The target was ferrous iron transport protein A, from bacteria: MQKPCQSETCNVCQSPSTCALNTLGIGCRGNVVSVSGDSEVRRRLLEMGFCNGATVEVIRRAPLGDPIEFRLRGYHLSLRGEQAKHVTIAQT

The starting binder was a nanobody, numbered sequentially along its chain: QLQLVESGGGLVQAGGSMRLSCAASRNIGNYVVGWHRQAPGKQRELVAKIIDDITLYADSVKGRFTISRDNTKNTVYLQMNSLKVEDTAVYYCAASDTGRGETYWGQGTQVTVSS

This is the structural model for those sequences.
């Protein structure tokens, strides 16, 4: 497991700092700005809690890099990177 | 109309395990299906939910509870391990597709964890 935020990887977003959730390093945090994708992808992610303003933290990645575990509003959830790429976050 | 029927509840000692089942009357693959619980005098709270391969758990149950589904049986399960007295509640199954304005609840199953 890589150490959280030990490099500048947590700041991969340009200023203004938004980027896809799947690009955040372990231990990094962000606030949800938007969810993209077709209507079903968006619906599923919104229903799982990726609402505008929600705080999300990257907890770990499985050994093969997928799935990725996140903490969101007092919950733990797992997404594949292909799913997480649809969530845009502003790093905090 | 979608009907959800919970089963598998009962009395169990602390540290024990129990599996709840939620049988749906038809295919639920398009729904986010979850377990909620309500202890006496408390608000109903989300325990876990699942759609496709996406799972979510409350912090209080992470690592102890596992949600899973068997699409061939239209059934969602909650495996509960390392049970604690504070897990005592009525457990409800829910299926939702809020984009279509659809939310369905089961009648609940009692789980009682004794010390």
């Amino acid at each position: 497991m890589q150490k959280p935020c030990q490099s500048e990887t947590c700041n991969v977003c340009q200023s203004p700092s938004t980027c896809a959730l799947n690009t955040l390093g372990i231990g990094c945090r962000g606030n949800v700005v938007s969810v993209s994708g077709d209507s079903e992808v968006r619906r599923r992610l919104l229903e799982m809690g990726f609402c505008n303003g929600a705080t999300v933290e990257v907890i770990r990645r499985a050994p093969l890099g997928d799935p990725i575990e996140f903490r969101l509003r007092g919950y733990h959830l797992s997404l594949r990177g292909e799913q997480a790429k649809h969530v845009t976050i502003a790093q905090t | 109309q979608l009907q959800l029927v919970e089963s598998g509840g009962g009395l169990v000692q602390a540290g024990g395990s129990m599996r709840l089942s939620c049988a749906a009357s038809r295919n639920i693959g398009n729904y986010v299906v979850g377990w909620h619980r309500q202890a006496p005098g408390k608000q109903r709270e989300l325990v876990a939910k699942i759609i496709d391969d996406i799972t979510l758990y409350a912090d209080s149950v992470k690592g102890r509870f596992t949600i899973s589904r068997d699409n061939t049986k239209n059934t969602v399960y909650l495996q509960m391990n390392s049970l604690k007295v504070e897990d005592t509640a009525v457990y409800y199954c829910a299926a939702s597709d809020t984009g279509r304005g659809e939310t369905y609840w089961g009648q609940g199953t009692q789980v009682t964890v004794s010390s």

All structures and effects on binding described here were computed rather than measured, so however plausible, they remain predictions.

The first candidate, Leu56→Ala in the binder's CDR2, was predicted to be very harmful compared with the starting design. Leucine had rested against target Met48, Tyr75 and Leu77, and with alanine the nanobody could not be placed reliably. A lone methyl group probably left this hydrophobic patch poorly filled.

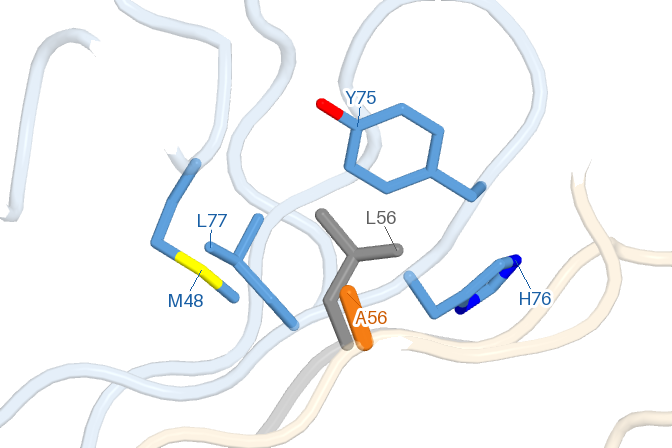
Binder Leu56→Ala, with the old side chain in gray, the new one in orange, and target Met48, Tyr75, His76 and Leu77 in blue. Dashes in these pictures mark polar contacts in a single prediction; some don't hold up in repeat predictions, and the text doesn't count them.

With Asp53→Gly/Ala58→Ser, both in CDR2, the modelled interface improved, and this candidate became the running best. Asp53 had formed a salt bridge with target Arg80 and a hydrogen bond to target Gln83, whereas glycine only grazed target Ser78. Ser58 lay against target Tyr75, as alanine had. New hydrogen bonds joined binder Asn30 to target Arg44, and the backbone of binder Asp52 to target Gln83. Glycine's flexibility may have let the loop settle better, but neither substitution was tested alone.

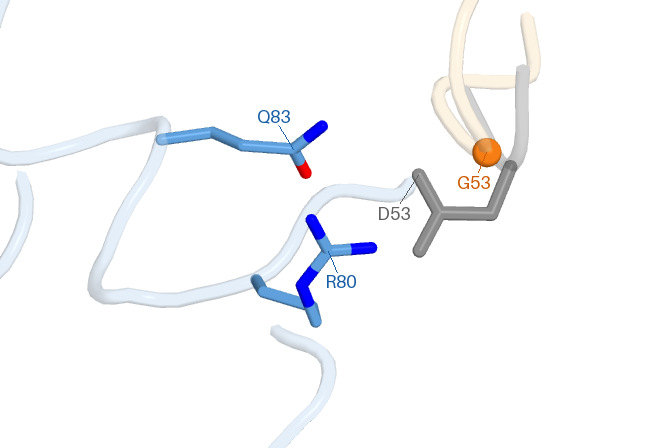
Binder Asp53→Gly beside target Arg80 and Gln83.

Leu56→Trp made predicted binding far weaker than that of the running best. Leucine's fit against target Met48, Tyr75 and Leu77 gave way to an uncertain binding mode. Tryptophan is also hydrophobic but much bulkier, so together with the alanine result this suggested a site selective for size and shape.

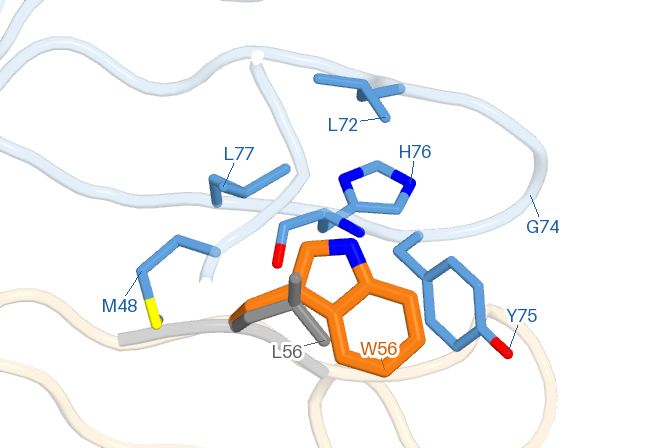
Binder Leu56→Trp, overlaid on the earlier design's pose, with target Met48, Tyr75, Leu77 and their neighbours.

Thr55→Asn, in CDR2, was predicted to destabilize the complex greatly. Thr55 had hydrogen-bonded to target Ser78, backbone to backbone, and the variant had no dependable placement. Asparagine can make the same bond, so the contact alone did not explain the result. The β-branched threonine may have helped keep the chain extended for pairing with the target strand.

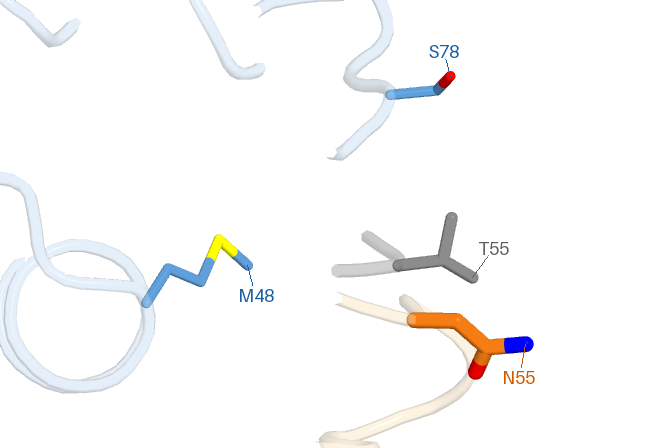
Binder Thr55→Asn near target Met48 and Ser78.

The CDR2 substitution Ile51→Asp was expected to reduce affinity sharply. Isoleucine had leaned on Arg44 and Met48 in a target helix, while the aspartate variant could not be positioned with confidence. A carboxylate might seem a good partner for arginine, but the position more likely needed a closely fitting nonpolar surface.

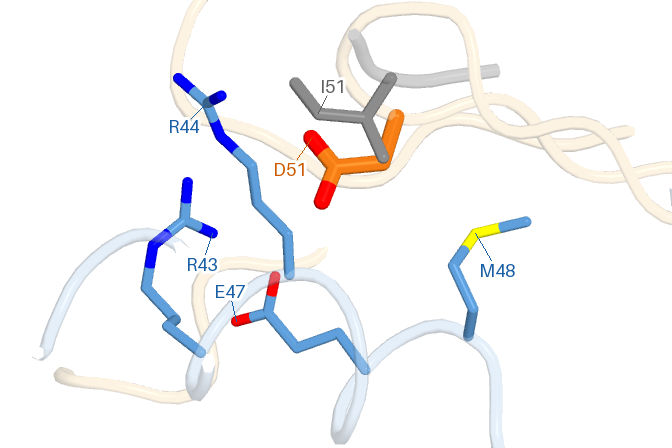
Binder Ile51→Asp with target Arg43, Arg44, Glu47 and Met48.

Under Asp52→Ser/Asp97→His, in CDR2 and CDR3, the modelled interface deteriorated severely. Asp52 had formed a salt bridge with target Arg44 and a backbone hydrogen bond to target Gln83, and Asp97 had paired with target Arg43. No trustworthy arrangement emerged for the variant. Losing the acidic partners of these arginines was a plausible cause, though each substitution's share was unknown.

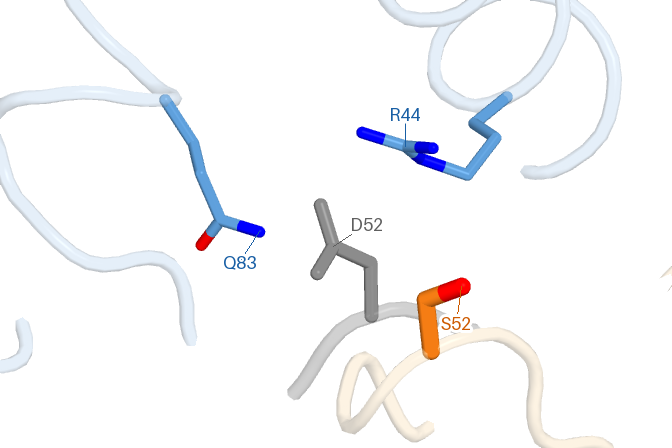
Binder Asp52→Ser next to target Arg44 and Gln83.

Leu56→Ala/Thr98→Ser was predicted to be highly harmful. Thr98, in CDR3, had touched target Glu47 and hydrogen-bonded to it through both backbone and side chain, while Leu56 had covered the patch around target Met48. The new contacts were too uncertain to read. Since Leu56→Ala had fared as poorly in the starting design, it may have been sufficient here, leaving the effect of serine unresolved.

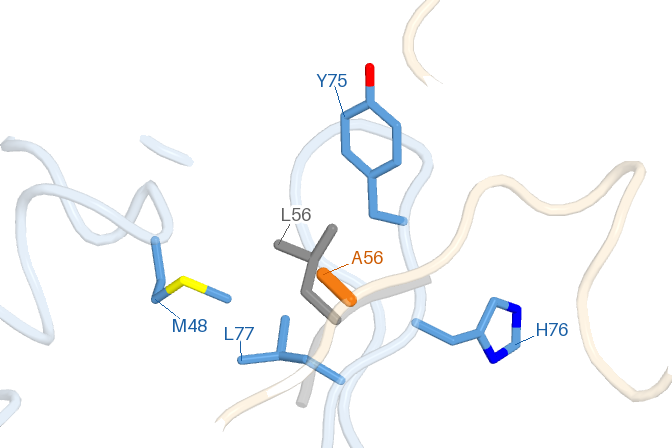
Binder Leu56→Ala facing target Met48, Tyr75, His76 and Leu77.

For Ile54→Tyr, in CDR2, predicted binding was much weaker. Isoleucine had nestled among target Met48, Leu79 and Gln83, where helices and a strand meet, and the variant found no convincing position. The longer, rigid ring with its polar hydroxyl probably did not fit a space suited to a compact aliphatic group.

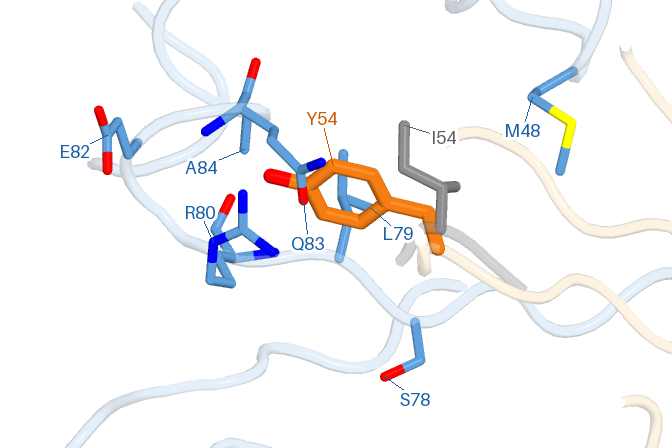
Binder Ile54→Tyr, overlaid on the earlier design's pose, among target residues including Met48, Leu79 and Gln83.

A candidate carrying Asn30→Tyr/Val32→Pro in CDR1 was predicted to destabilize the complex markedly. Asn30 had hydrogen-bonded to target Arg44 and, through its backbone, to target Arg43, while Val32 had sat against target Glu47. The variant's orientation on the target was unclear. Proline may have distorted the backbone, or tyrosine may have crowded the arginines, and these possibilities could not be separated.

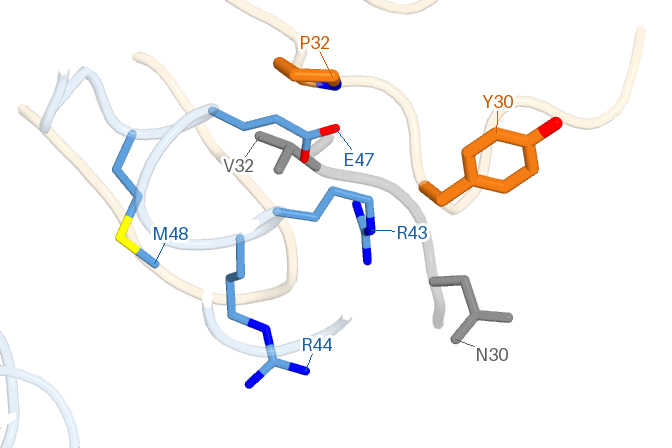
Binder Asn30→Tyr/Val32→Pro with target Arg43, Arg44, Glu47 and Met48.

Asp52→Trp/Gly53→Arg was expected to cause a large drop in affinity. It removed the acid that had paired with target Arg44 and the glycine that had brushed target Ser78, and no reliable complex resulted. Added bulk, lost flexibility or a positive charge near target Arg44 and Arg80 could each have contributed.

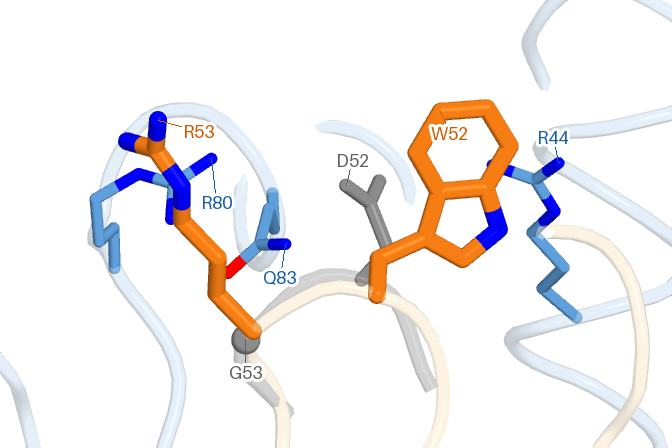
Binder Asp52→Trp/Gly53→Arg, overlaid on the earlier design's pose, with target Arg44, Arg80 and Gln83.

With Ile50→Phe/Ser58→Ile, both in CDR2, the modelled interface deteriorated badly. Ile50 had only skimmed target Met48, Ser58 had lain against target Tyr75, and the variant's contacts could not be assigned. Both alanine and serine had been accommodated at position 58, so isoleucine may have been too large, although phenylalanine could equally have disturbed the binder's own packing.

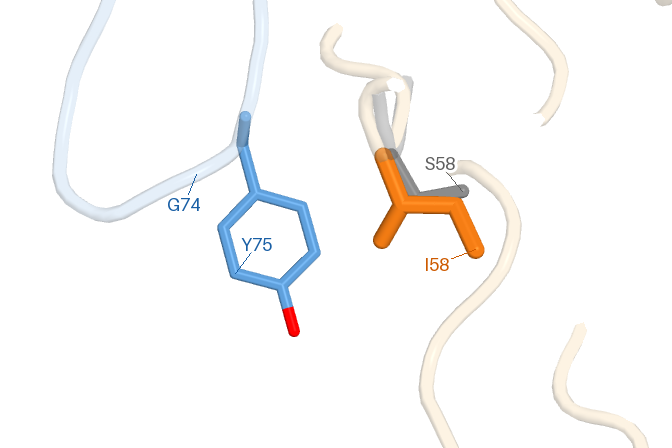
Binder Ser58→Ile, overlaid on the earlier design's pose, beside target Gly74 and Tyr75.

Ile51→Leu was predicted to be very harmful. Where isoleucine had fitted against target Arg44 and Met48, its isomer left the binding geometry in doubt. Leucine keeps the size and hydrophobicity but moves the branch point. Taken with the aspartate result, this suggested that isoleucine's particular shape mattered, either for packing or for the local backbone conformation.

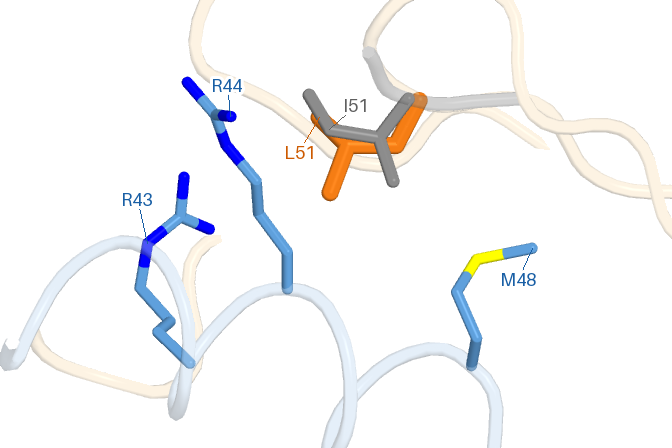
Binder Ile51→Leu near target Arg43, Arg44 and Met48.

Asp52→Ser/Ile54→His gave far weaker predicted binding. The substitutions took away the charge facing target Arg44 and put a polar ring where isoleucine had met target Met48, Leu79 and Gln83. No well-defined binding mode remained. Either change could have been responsible, as neither was tried separately.

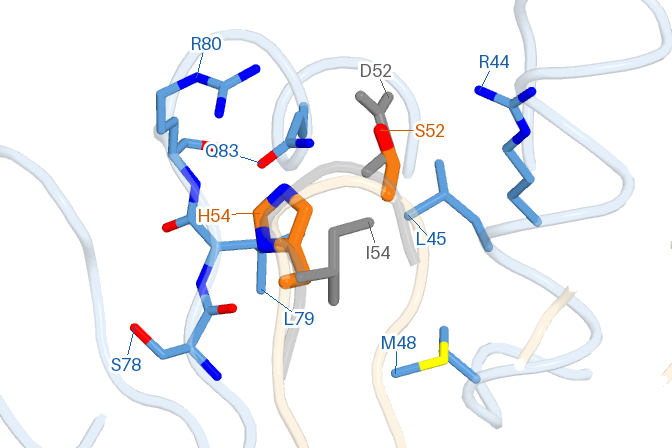
Binder Asp52→Ser/Ile54→His, overlaid on the earlier design's pose, with target residues including Arg44, Met48, Leu79 and Gln83.

The CDR2 substitution Tyr57→Met was predicted to stabilize the complex, and it joined Gly53 and Ser58 in the running best. Methionine kept the main-chain hydrogen bond that tyrosine had made with the backbone of target His76. Such a bond can survive a change of side chain, but the unchanged contact did not explain the gain.

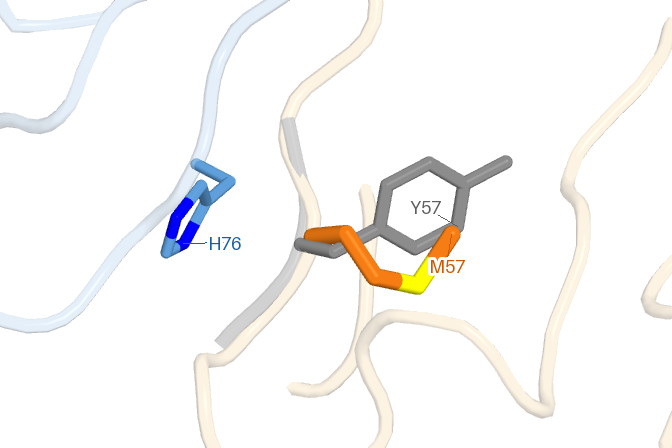
Binder Tyr57→Met alongside target His76.

Leu56→Ala, now made in the Met57 background, was expected to reduce affinity, plainly though less drastically than before. Alanine still touched target Leu77 but no longer reached target Met48 or Tyr75. This supported the idea that leucine's length let it bridge the target's helix and strand.

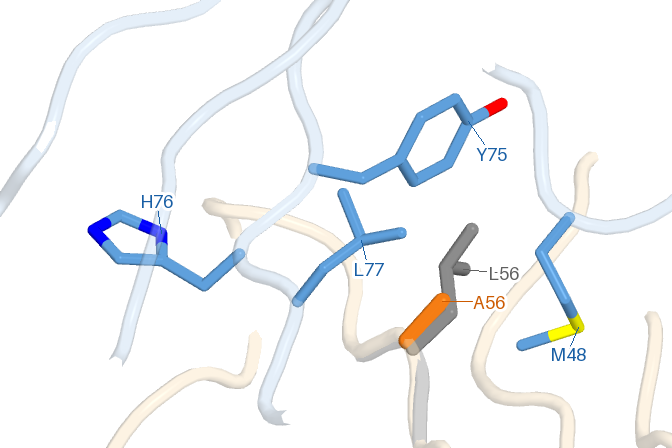
Binder Leu56→Ala with target Met48, Tyr75, His76 and Leu77.

Arg100→Trp, in CDR3, was predicted to be strongly harmful. Neither side chain made a persistent contact with the target, yet binder Asp97 lost its salt bridge and packing with target Arg43, and binder Asn30 lost its backbone hydrogen bond to the same arginine. The effect was probably indirect, perhaps through a change in the shape of CDR3.

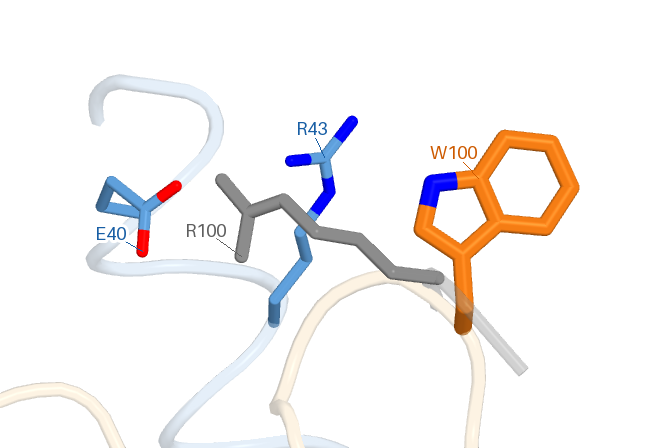
Binder Arg100→Trp with target Glu40 and Arg43.

After Val32→Asn, in CDR1, predicted binding was much weaker. Valine had packed against target Glu47 and Met48, whereas asparagine hydrogen-bonded to that glutamate. Binder Lys49 lost its contacts with both residues, and binder Asn30 lost its backbone bond to target Arg43. New packing of binder Ile51, Asp52 and Ile54 against target Glu47, Arg44 and Leu77, respectively, did not compensate. The polar amide apparently unsettled the fit along the target helix.

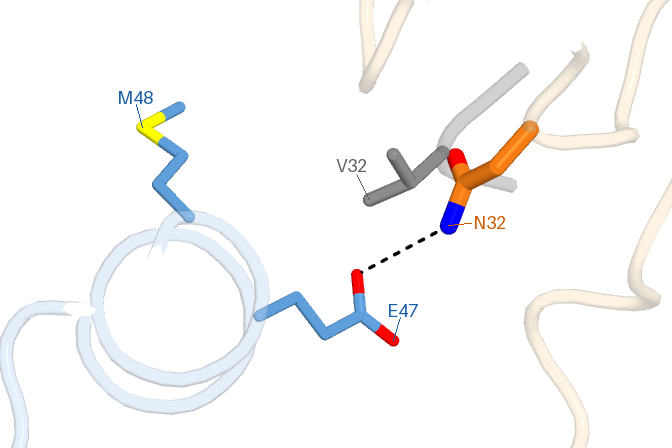
Binder Val32→Asn beside target Glu47 and Met48.

The best design overall carried Asp53→Gly/Tyr57→Met/Ala58→Ser, with a confidently modelled interface and far stronger predicted binding than the start: QLQLVESGGGLVQAGGSMRLSCAASRNIGNYVVGWHRQAPGKQRELVAKIIDGITLMSDSVKGRFTISRDNTKNTVYLQMNSLKVEDTAVYYCAASDTGRGETYWGQGTQVTVSS

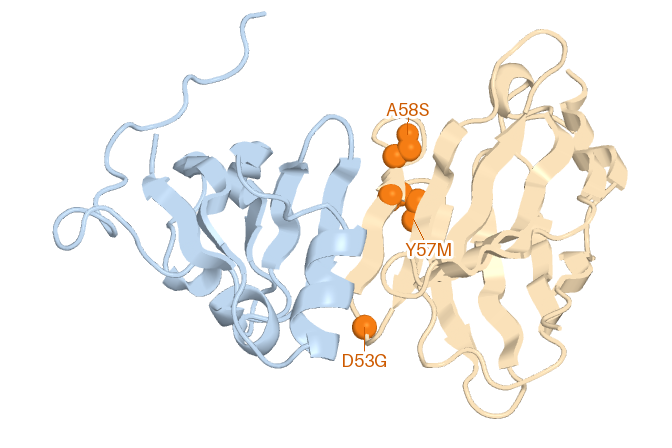
The final complex, with the target in pale blue, the binder in pale orange and the side chains that differ from the start as orange spheres.

The predictions favored a binder that covered target Met48 and its surroundings with closely fitting aliphatic side chains: Val32, Ile51, Ile54 and Leu56. Beside these, the backbones of binder Thr55, Met57 and Asp59 paired with those of target Ser78, His76 and Gly74. Threonine was preferred to asparagine at 55 and methionine to tyrosine at 57, while the small Gly53 and Ser58 were favored as a pair.

Around this core, the favored design matched the target's charges. Binder Asp52, Asp97 and Asp59 met target Arg44, Arg43 and Arg71, respectively, and binder Lys62 met target Glu69, although none of these pairs was tested in isolation. Binder Lys49, Ser96 and Thr98 supplied hydrogen bonds to target Glu47, whereas the salt bridge to target Arg80 was dispensable.

The predictions argued against shrinking or enlarging binder Leu56, putting a ring at 54, making 32 or 51 polar, or even shifting the branch point of Ile51. They also disfavored the combinations that removed binder Asp52, and a tryptophan in place of binder Arg100, even though that residue had no lasting contact with the target.